# A minibinder against the signal recognition particle 9 kDa protein

The starting design was a 70-residue minibinder modelled against the signal recognition particle 9 kDa protein from Mucoraceae. The target sequence may represent a single domain.

Target sequence: MYITNWDEFQKAAEDLYIASPEQTRYVHTFDRSDGDLVLKITDDRTNIKYKTNQMTDLKKFISLNSVLMLKMMNKEKSGMTLERSSRM

Starting binder sequence: QLRLSNMELTKLVADDIELAMKGNEEPASPLFEKNATYTMEQYRRPSGGPMRLHMKLRNKNGEIIAEAEQ

Modelled complex:
Amino acid sequence: MYITNWDEFQKAAEDLYIASPEQTRYVHTFDRSDGDLVLKITDDRTNIKYKTNQMTDLKKFISLNSVLMLKMMNKEKSGMTLERSSRM
Amino acid sequence: QLRLSNMELTKLVADDIELAMKGNEEPASPLFEKNATYTMEQYRRPSGGPMRLHMKLRNKNGEIIAEAEQ
């Protein structure tokens, strides 16, 4: 299922991971020639996708990826935005 | 194939996407090829060992060209 609104995609992605952390995979496919980025999150039952070629969406992708990566490493509480410490 | 930290691989991929979207034809790293398609998978390993984040970057042929585990 393609979601066309970023905020809806981000919420759906985070909710899917929270519901099924051990089954959820994040996949992105990037075509260097076209600049098309397709994001997918799936637990093999639900399949949520977002497509973009916009630079403004890249910053959002980086932020979401960082949040999800930290959750997968068990280093950040669910639903929190990554906070950057000036010390570390 | 190249082994990196999760943060290094994330930055490498993000920097290349940014350059390509700006219209730069030359990749940020010799790991990437012009006019190529790349797929990144991120998941937790549910095996009997510690839970780890796995990241695998694949080319269009399915070959792993970089990976990270943490």
């Amino acid at each position: 299922m393609y979601i066309t609104n970023w905020d809806e995609f981000q919420k759906a992605a985070e909710d899917l991971y929270i519901a099924s952390p051990e089954q959820t995979r994040y996949v992105h496919t990037f075509d260097r020639s076209d600049g098309d980025l397709v994001l997918k999150i799936t637990d093999d039952r639900t399949n949520i996708k977002y497509k973009t070629n916009q630079m403004t969406d890249l910053k959002k992708f980086i932020s979401l990826n960082s949040v999800l990566m930290l959750k997968m490493m068990n280093k950040e509480k669910s639903g929190m935005t990554l906070e950057r410490s000036s010390r570390m | 194939q190249l082994r990196l930290s999760n943060m290094e691989l994330t930055k490498l991929v993000a920097d290349d996407i940014e350059l390509a979207m700006k219209g730069n034809e030359e990749p940020a790293s010799p790991l990437f090829e012009k006019n190529a398609t790349y797929t990144m998978e991120q998941y937790r390993r549910p095996s009997g060992g510690p839970m780890r984040l796995h990241m695998k970057l694949r080319n269009k042929n399915g070959e792993i060209i970089a990976e990270a585990e943490q």

The binder's first strand lay along the edge of a target strand, with binder Tyr38, Met40 and Gln42 making backbone hydrogen bonds to target Phe30, His28 and Tyr26, respectively. Alongside it, the binder's first helix covered a largely hydrophobic surface formed by target Phe30, Met55, Leu58 and Ile62. At one end of the interface, binder Asp16 formed a salt bridge with Arg32 in a target loop. At the other, the binder met target Met69, Met72 and Met73.

All structures and binding outcomes described here were computed, not measured. Each trial made one swap in the parent sequence, meaning the best design up to that point, and was judged against it.

## Trial 1: Gln70 to Glu

Gln70, the last residue of the binder's third strand, rested against target Met73. Swapping it for Glu was predicted to be neutral for binding, and the starting design remained the parent sequence. Glu70 only grazed the methionine, which suggested that close contact there mattered little.

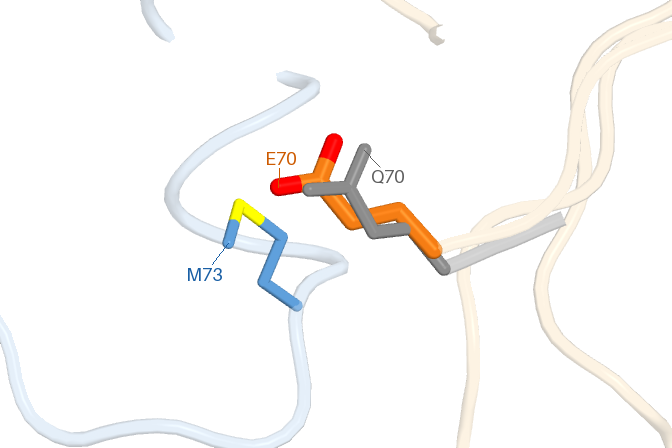
Binder Gln70 to Glu beside target Met73, with the old side chain in gray, the new one in orange and target residues in blue. These views use one predicted model apiece and draw its polar contacts as dashes; only those that persist from model to model count as bonds in the text.

## Trial 2: Glu25 to Ser

Glu25, in a binder loop, was linked to target Arg32 by a backbone hydrogen bond. The Ser variant, modelled with the target, seemed no different as a binder and was not kept. The bond survived, probably because it did not depend on the glutamate side chain.

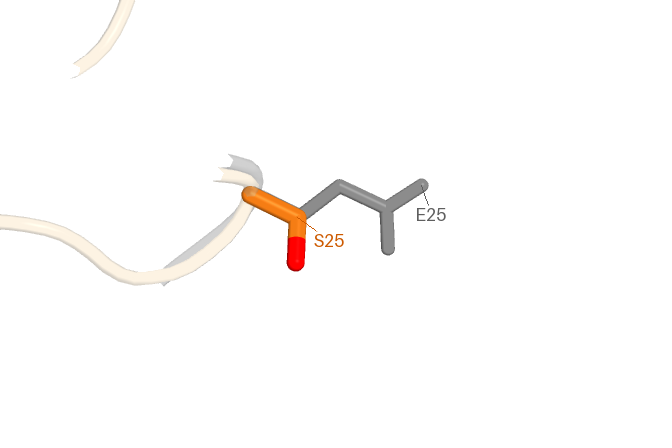
Binder Glu25 to Ser, with no target residue close enough to be drawn.

## Trial 3: Asn24 to Tyr

The neighbouring binder residue, Asn24, only brushed target Arg32. Predicted affinity was maintained after a swap to Tyr, and the parent sequence stood. The ring likewise made little contact, so its bulk apparently went unused. A new hydrogen bond from binder Arg44 to the backbone of target Pro21 brought no evident benefit.

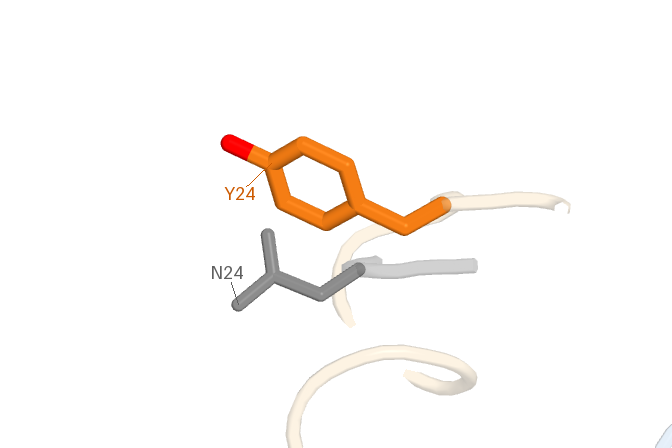
Binder Asn24 to Tyr, with no target residue near enough to appear.

## Trial 4: Ala36 to Arg

Ala36, in the loop just before the binder's first strand, shared a backbone-to-backbone hydrogen bond with target Arg32. Swapping it for Arg was expected to raise affinity greatly, and this variant became the parent sequence.

Arg36 kept the bond and lay against target Arg32 despite their like charges. Arginines can stack through their flat guanidinium groups, and such packing may have outweighed the repulsion. The surroundings shifted too: binder Asn24 gained a backbone hydrogen bond with target Arg32, binder Thr37 bonded to target Asp31, and binder Tyr38 settled against target Phe30. Meanwhile, binder Asp16 and Pro27 stopped packing against target Arg32, and binder Val13 left target His28.

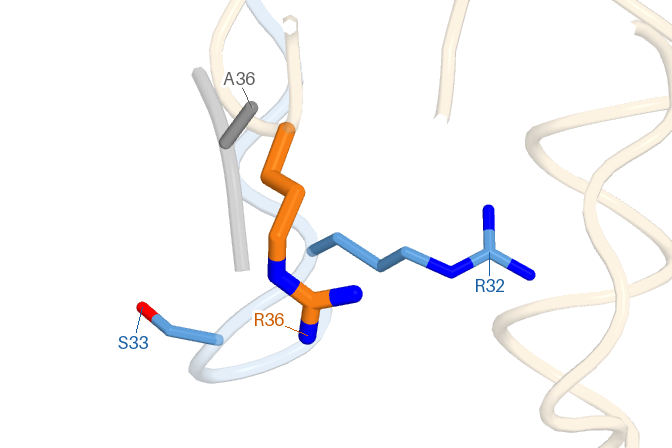
Binder Ala36 to Arg beside target Arg32 and Ser33.

## Trial 5: Glu18 to Leu

Glu18, on the binder's first helix, lay against target Met55 and Leu58. Introduced here, Leu was a neutral change for predicted binding and was not adopted. It touched the same residues. Although leucine suits such hydrophobic neighbours, the methylene groups of glutamate may already have supplied the useful contact.

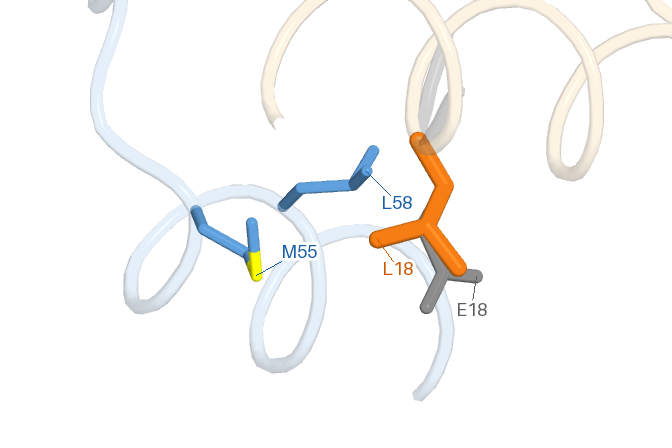
Binder Glu18 to Leu beside target Met55 and Leu58.

## Trial 6: Tyr43 to Asp

Tyr43, in the binder's first strand, leaned on target Arg25. The Asp variant appeared to be a much weaker binder in the model and was discarded.

Asp43 still touched the arginine, but binder Glu41 lost its salt bridge to that residue. Binder Met51 also left target Glu22, and binder Thr37 lost its hydrogen bond to target Asp31. An aromatic ring offers arginine a broad face to lie on, and a negative charge was apparently no substitute. Aspartate's poor fit to strands may have added to the cost.

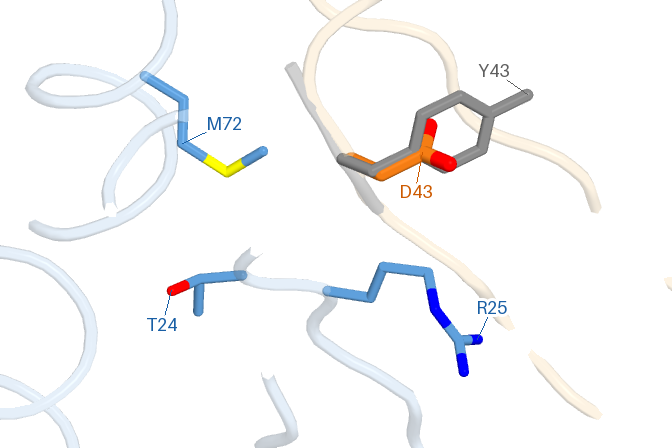
Binder Tyr43 to Asp near target Thr24, Arg25 and Met72.

## Trial 7: Arg36 to Gly

Binder Arg36 engaged target Arg32 through both backbone and side chain. With Gly in its place, predicted affinity decreased, and the arginine was retained.

The backbone bond at position 36 persisted, but the side-chain packing vanished, and binder Ala20 and Asn24 lost their contacts with target Arg32. Binder Asp16, Pro27 and Lys34 made new ones without making up the difference. Removing the charge repulsion thus seemed worth less than the packing it cost.

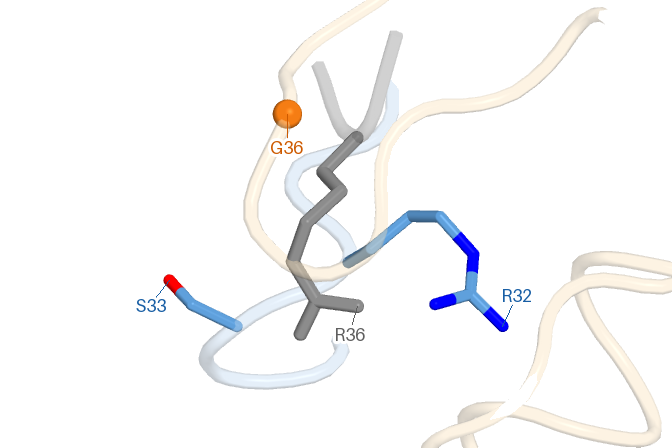
Binder Arg36 to Gly beside target Arg32 and Ser33.

## Trial 8: Arg44 to Lys

Arg44, late in the binder's first strand, rested on target Met72. A swap to Lys was expected to leave affinity intact, and the parent sequence did not change. Lys44 made the same contact, suggesting that the guanidinium group was dispensable.

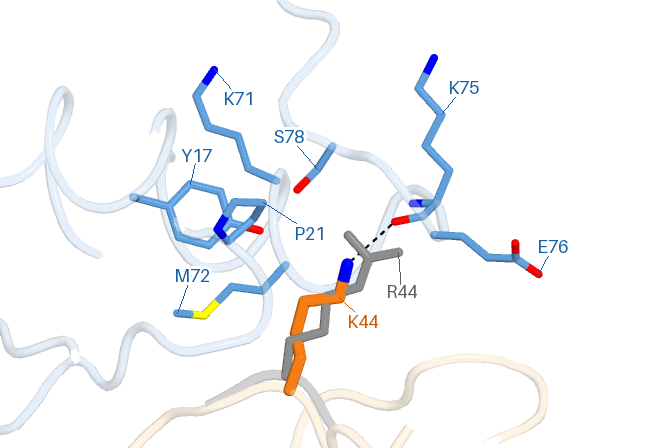
Binder Arg44 to Lys near target Tyr17, Pro21, Lys71 and Met72.

## Trial 9: Met51 to Arg

Met51, in the binder's second strand, touched target Glu22. The swap to Arg was neutral for modelled binding and was not carried forward. Arg51 formed no lasting contact with the target, even with the oppositely charged glutamate, and binder Thr37 drew away from target Asp31. The methionine's contact had probably contributed little.

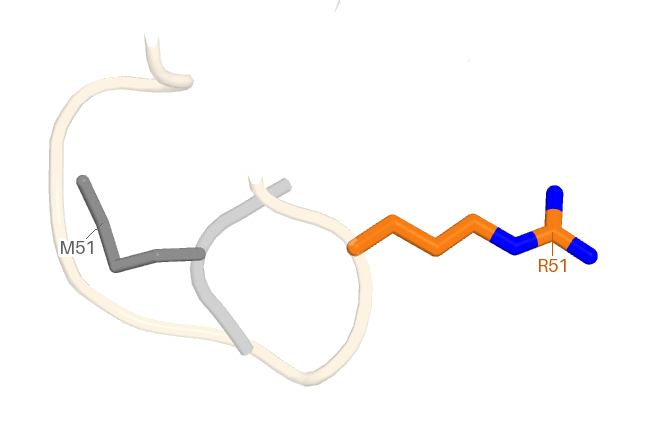
Binder Met51 to Arg, with the old binder laid onto the new pose and no target residue close enough to be drawn.

## Trial 10: Gln70 to Ile

In the parent sequence of this trial, binder Gln70 made only glancing contact with target Met73. The modelled Ile variant was seemingly a far weaker binder, so Gln stayed.

Ile70 did pack against the methionine, and binder Glu25 regained its backbone hydrogen bond with target Arg32, so the contacts did not explain the loss. Since Glu had been tolerated earlier, this terminal position may prefer a flexible, polar side chain.

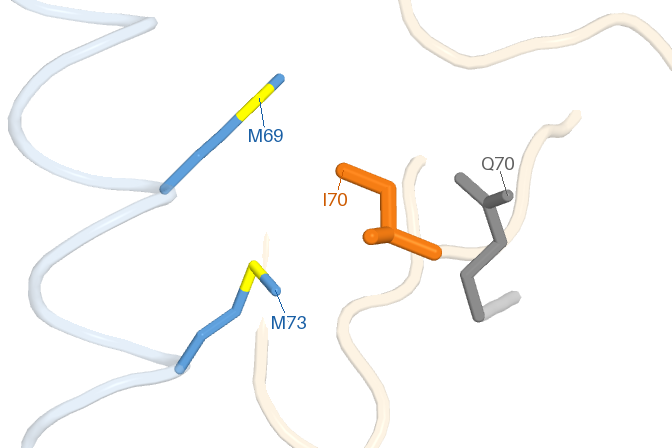
Binder Gln70 to Ile beside target Met69 and Met73.

## Trial 11: Met21 to Thr

Met21 reached from the binder's first helix to target Asn53, Met55 and Leu58. Computed affinity fell when it was swapped for Thr, and the parent sequence was kept.

Thr21 still touched target Met55 and Leu58 but no longer reached Asn53. On the same helix, binder Glu18 lost target Leu58 and binder Lys22 lost target Met55, although binder Ile17 picked up target Phe61. A short, branched residue probably filled this site less well than methionine, and threonine is also less suited to a helix.

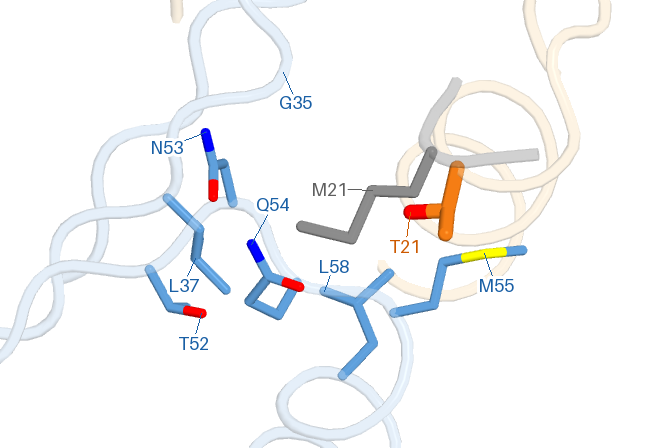
Binder Met21 to Thr among target residues including Leu37, Asn53, Met55 and Leu58.

## Trial 12: Gln42 to Ala

Binder Gln42 paired with target Tyr26 through the backbone, packed against it, and made a hydrogen bond to Asn65 on a target helix. Swapping it for Ala was expected to lower affinity sharply, and the variant was dropped.

Ala42 preserved the contacts with the tyrosine but could not bond to the asparagine. New contacts from binder Ile17 to target Leu37 and from binder Arg44 to target Tyr17 did not compensate. The glutamine side chain was probably an important tie between the binder's strand and the target's helix.

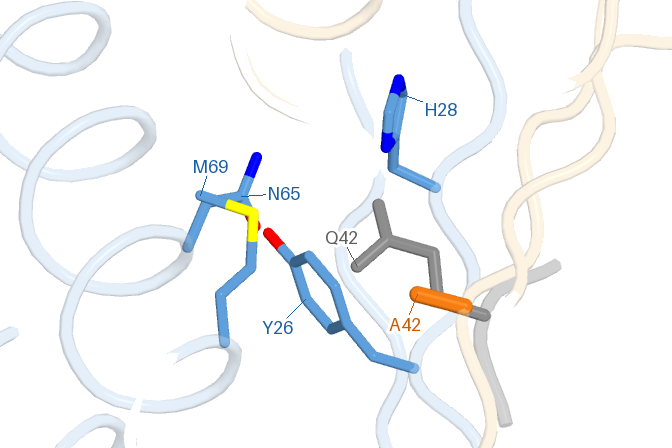
Binder Gln42 to Ala near target Tyr26, His28, Asn65 and Met69.

## Trial 13: Arg36 to Trp

Binder Arg36 lay against target Arg32 and bonded to its backbone. Introduced at this position, Trp was a setback for predicted binding, and Arg remained.

Tryptophan often stacks well on arginine, yet here only the backbone bond survived. Binder Asn24 lost its bond with target Arg32, and binder Thr37 lost its hold on target Asp31. Bulk alone was apparently not enough, perhaps because the rigid ring could not lie where the flexible arginine had.

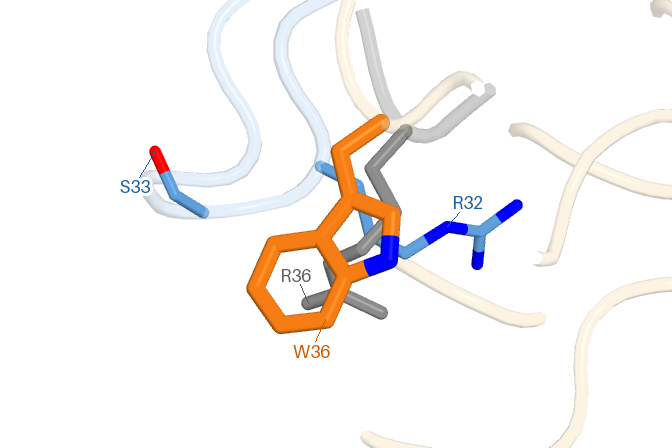
Binder Arg36 to Trp beside target Arg32 and Ser33.

## Trial 14: Arg44 to Ala

Binder Arg44 still rested on target Met72. With Ala there instead, the variant seemed to bind about as well in the model, and it was not adopted. Even alanine touched the methionine. Together with the Lys result, this implied that neither length nor charge was needed.

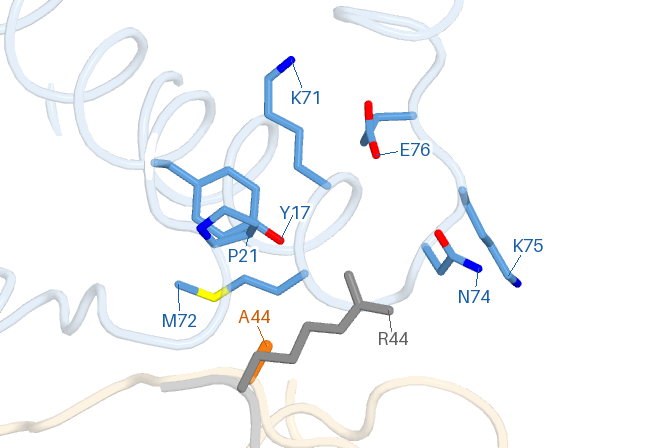
Binder Arg44 to Ala near target Tyr17, Pro21, Lys71 and Met72.

## Trial 15: Ala14 to Gln

Ala14, on the binder's first helix, faced and touched target Ile62. Predicted affinity increased with the swap to Gln, and this variant, which also carried Arg36, became the parent sequence.

Gln14 packed against the same isoleucine and found no new partner. Its longer side chain may have covered that residue more fully while still suiting the helix, but the contacts alone did not establish a cause.

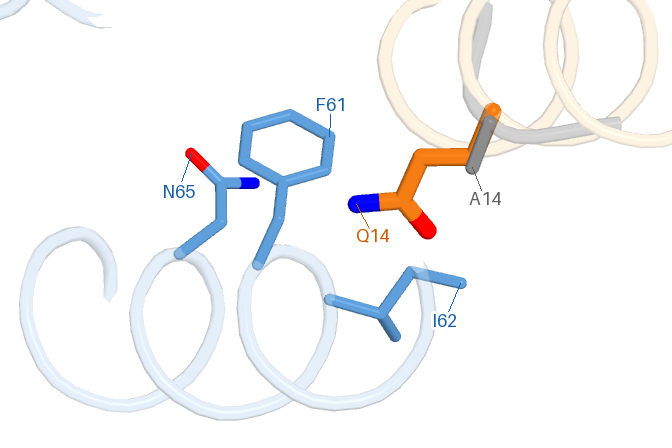
Binder Ala14 to Gln near target Phe61, Ile62 and Asn65.

## Trial 16: Arg36 to Ala

With Gln14 in place, binder Arg36 still packed against target Arg32 and bonded to its backbone. Returning it to Ala was expected to lower affinity substantially, and the parent sequence stood.

Ala36 kept only the backbone bond. Binder Asp16 and Asn24 lost backbone hydrogen bonds with target Arg32, and binder Tyr38 left target Phe30, while binder Asp16, Glu25 and Pro27 resumed their original contacts with the target arginine. This largely reversed trial 4 and supported the inference that Arg36 organized this end of the interface.

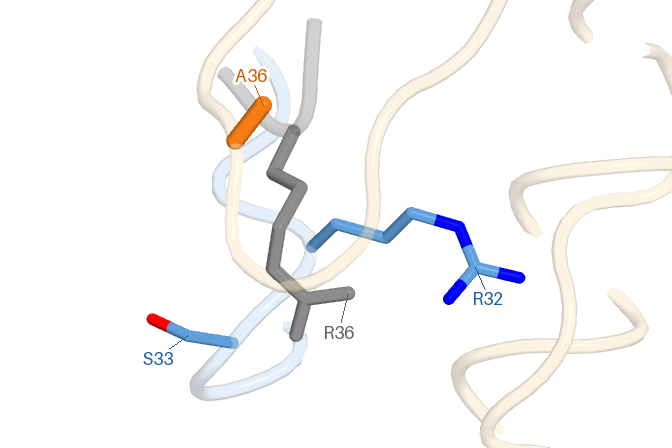
Binder Arg36 to Ala beside target Arg32 and Ser33.

## Trial 17: Leu31 to Ile

Leu31, in a binder loop, had no persistent contact with the target. Swapping it for Ile was predicted to be neutral, and Leu was kept. Ile31 also stayed clear of the target, so this conservative change probably had little to disturb.

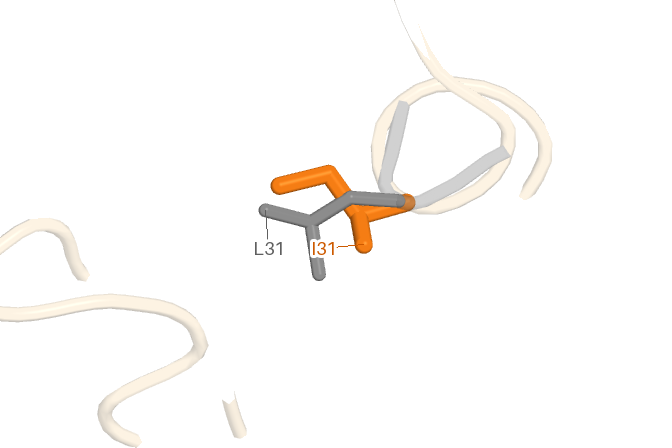
Binder Leu31 to Ile, with no target residue close enough to be shown.

## Trial 18: Thr37 to Ser

Thr37, at the start of the binder's first strand, lightly touched target Thr29, Phe30 and Asp31. The modelled Ser variant appeared no different as a binder and did not replace the parent sequence. Ser37 packed against target Asp31, and threonine's extra methyl group seemed unnecessary.

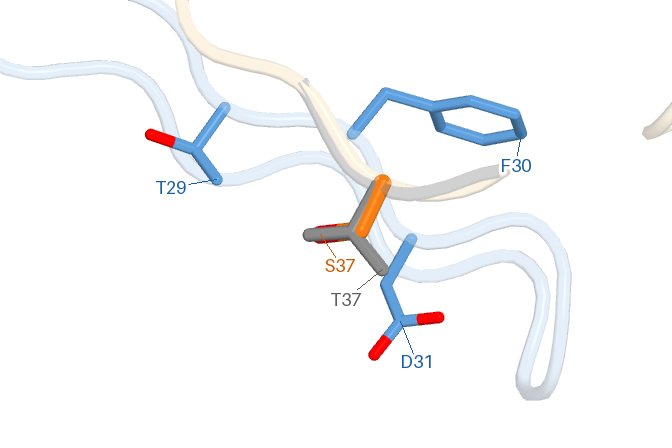
Binder Thr37 to Ser beside target Thr29, Phe30 and Asp31.

## The final design and the target's preferences

The best design overall was that of trial 15, carrying Ala36 to Arg and Ala14 to Gln. It was predicted to bind far better than the starting design, and its interface was modelled with confidence.

Final binder sequence: QLRLSNMELTKLVQDDIELAMKGNEEPASPLFEKNRTYTMEQYRRPSGGPMRLHMKLRNKNGEIIAEAEQ

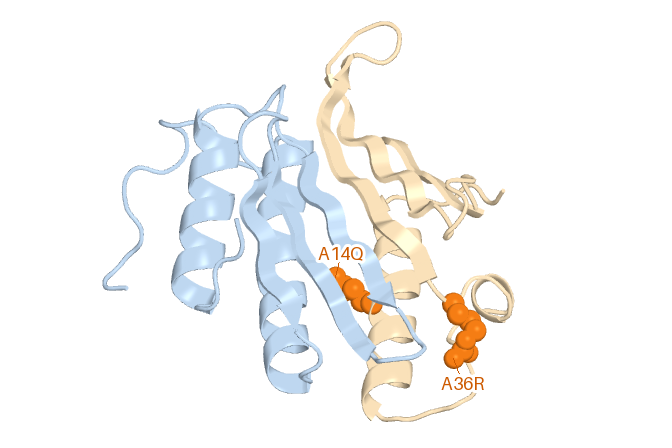
The final complex, with the target in pale blue, the binder in pale orange and the side chains that differ from the start as orange spheres.

The predictions favored a binder that paired its strand with target Tyr26, His28 and Phe30 and reinforced that pairing with particular side chains. At binder position 36, Arg against target Arg32 did better than Ala, Gly or Trp, despite the like charge. Position 42 favored Gln, able to hydrogen-bond to target Asn65, and position 43 favored an aromatic Tyr against target Arg25. On the binder's helix, the models preferred the long Met21 across target Asn53, Met55 and Leu58, and Gln14 over Ala against target Ile62. Binder Ile17 and Leu53 also supplied hydrophobic contacts, but were never varied.

Binder positions 18, 24, 25, 31, 37, 44 and 51 tolerated the swaps tried, with no predicted gain. The changes to avoid, by these predictions, were shortening Met21 or Gln42, trading the ring of Tyr43 for Asp, replacing Arg36, and putting hydrophobic Ile at position 70, where polar Gln and Glu had both served.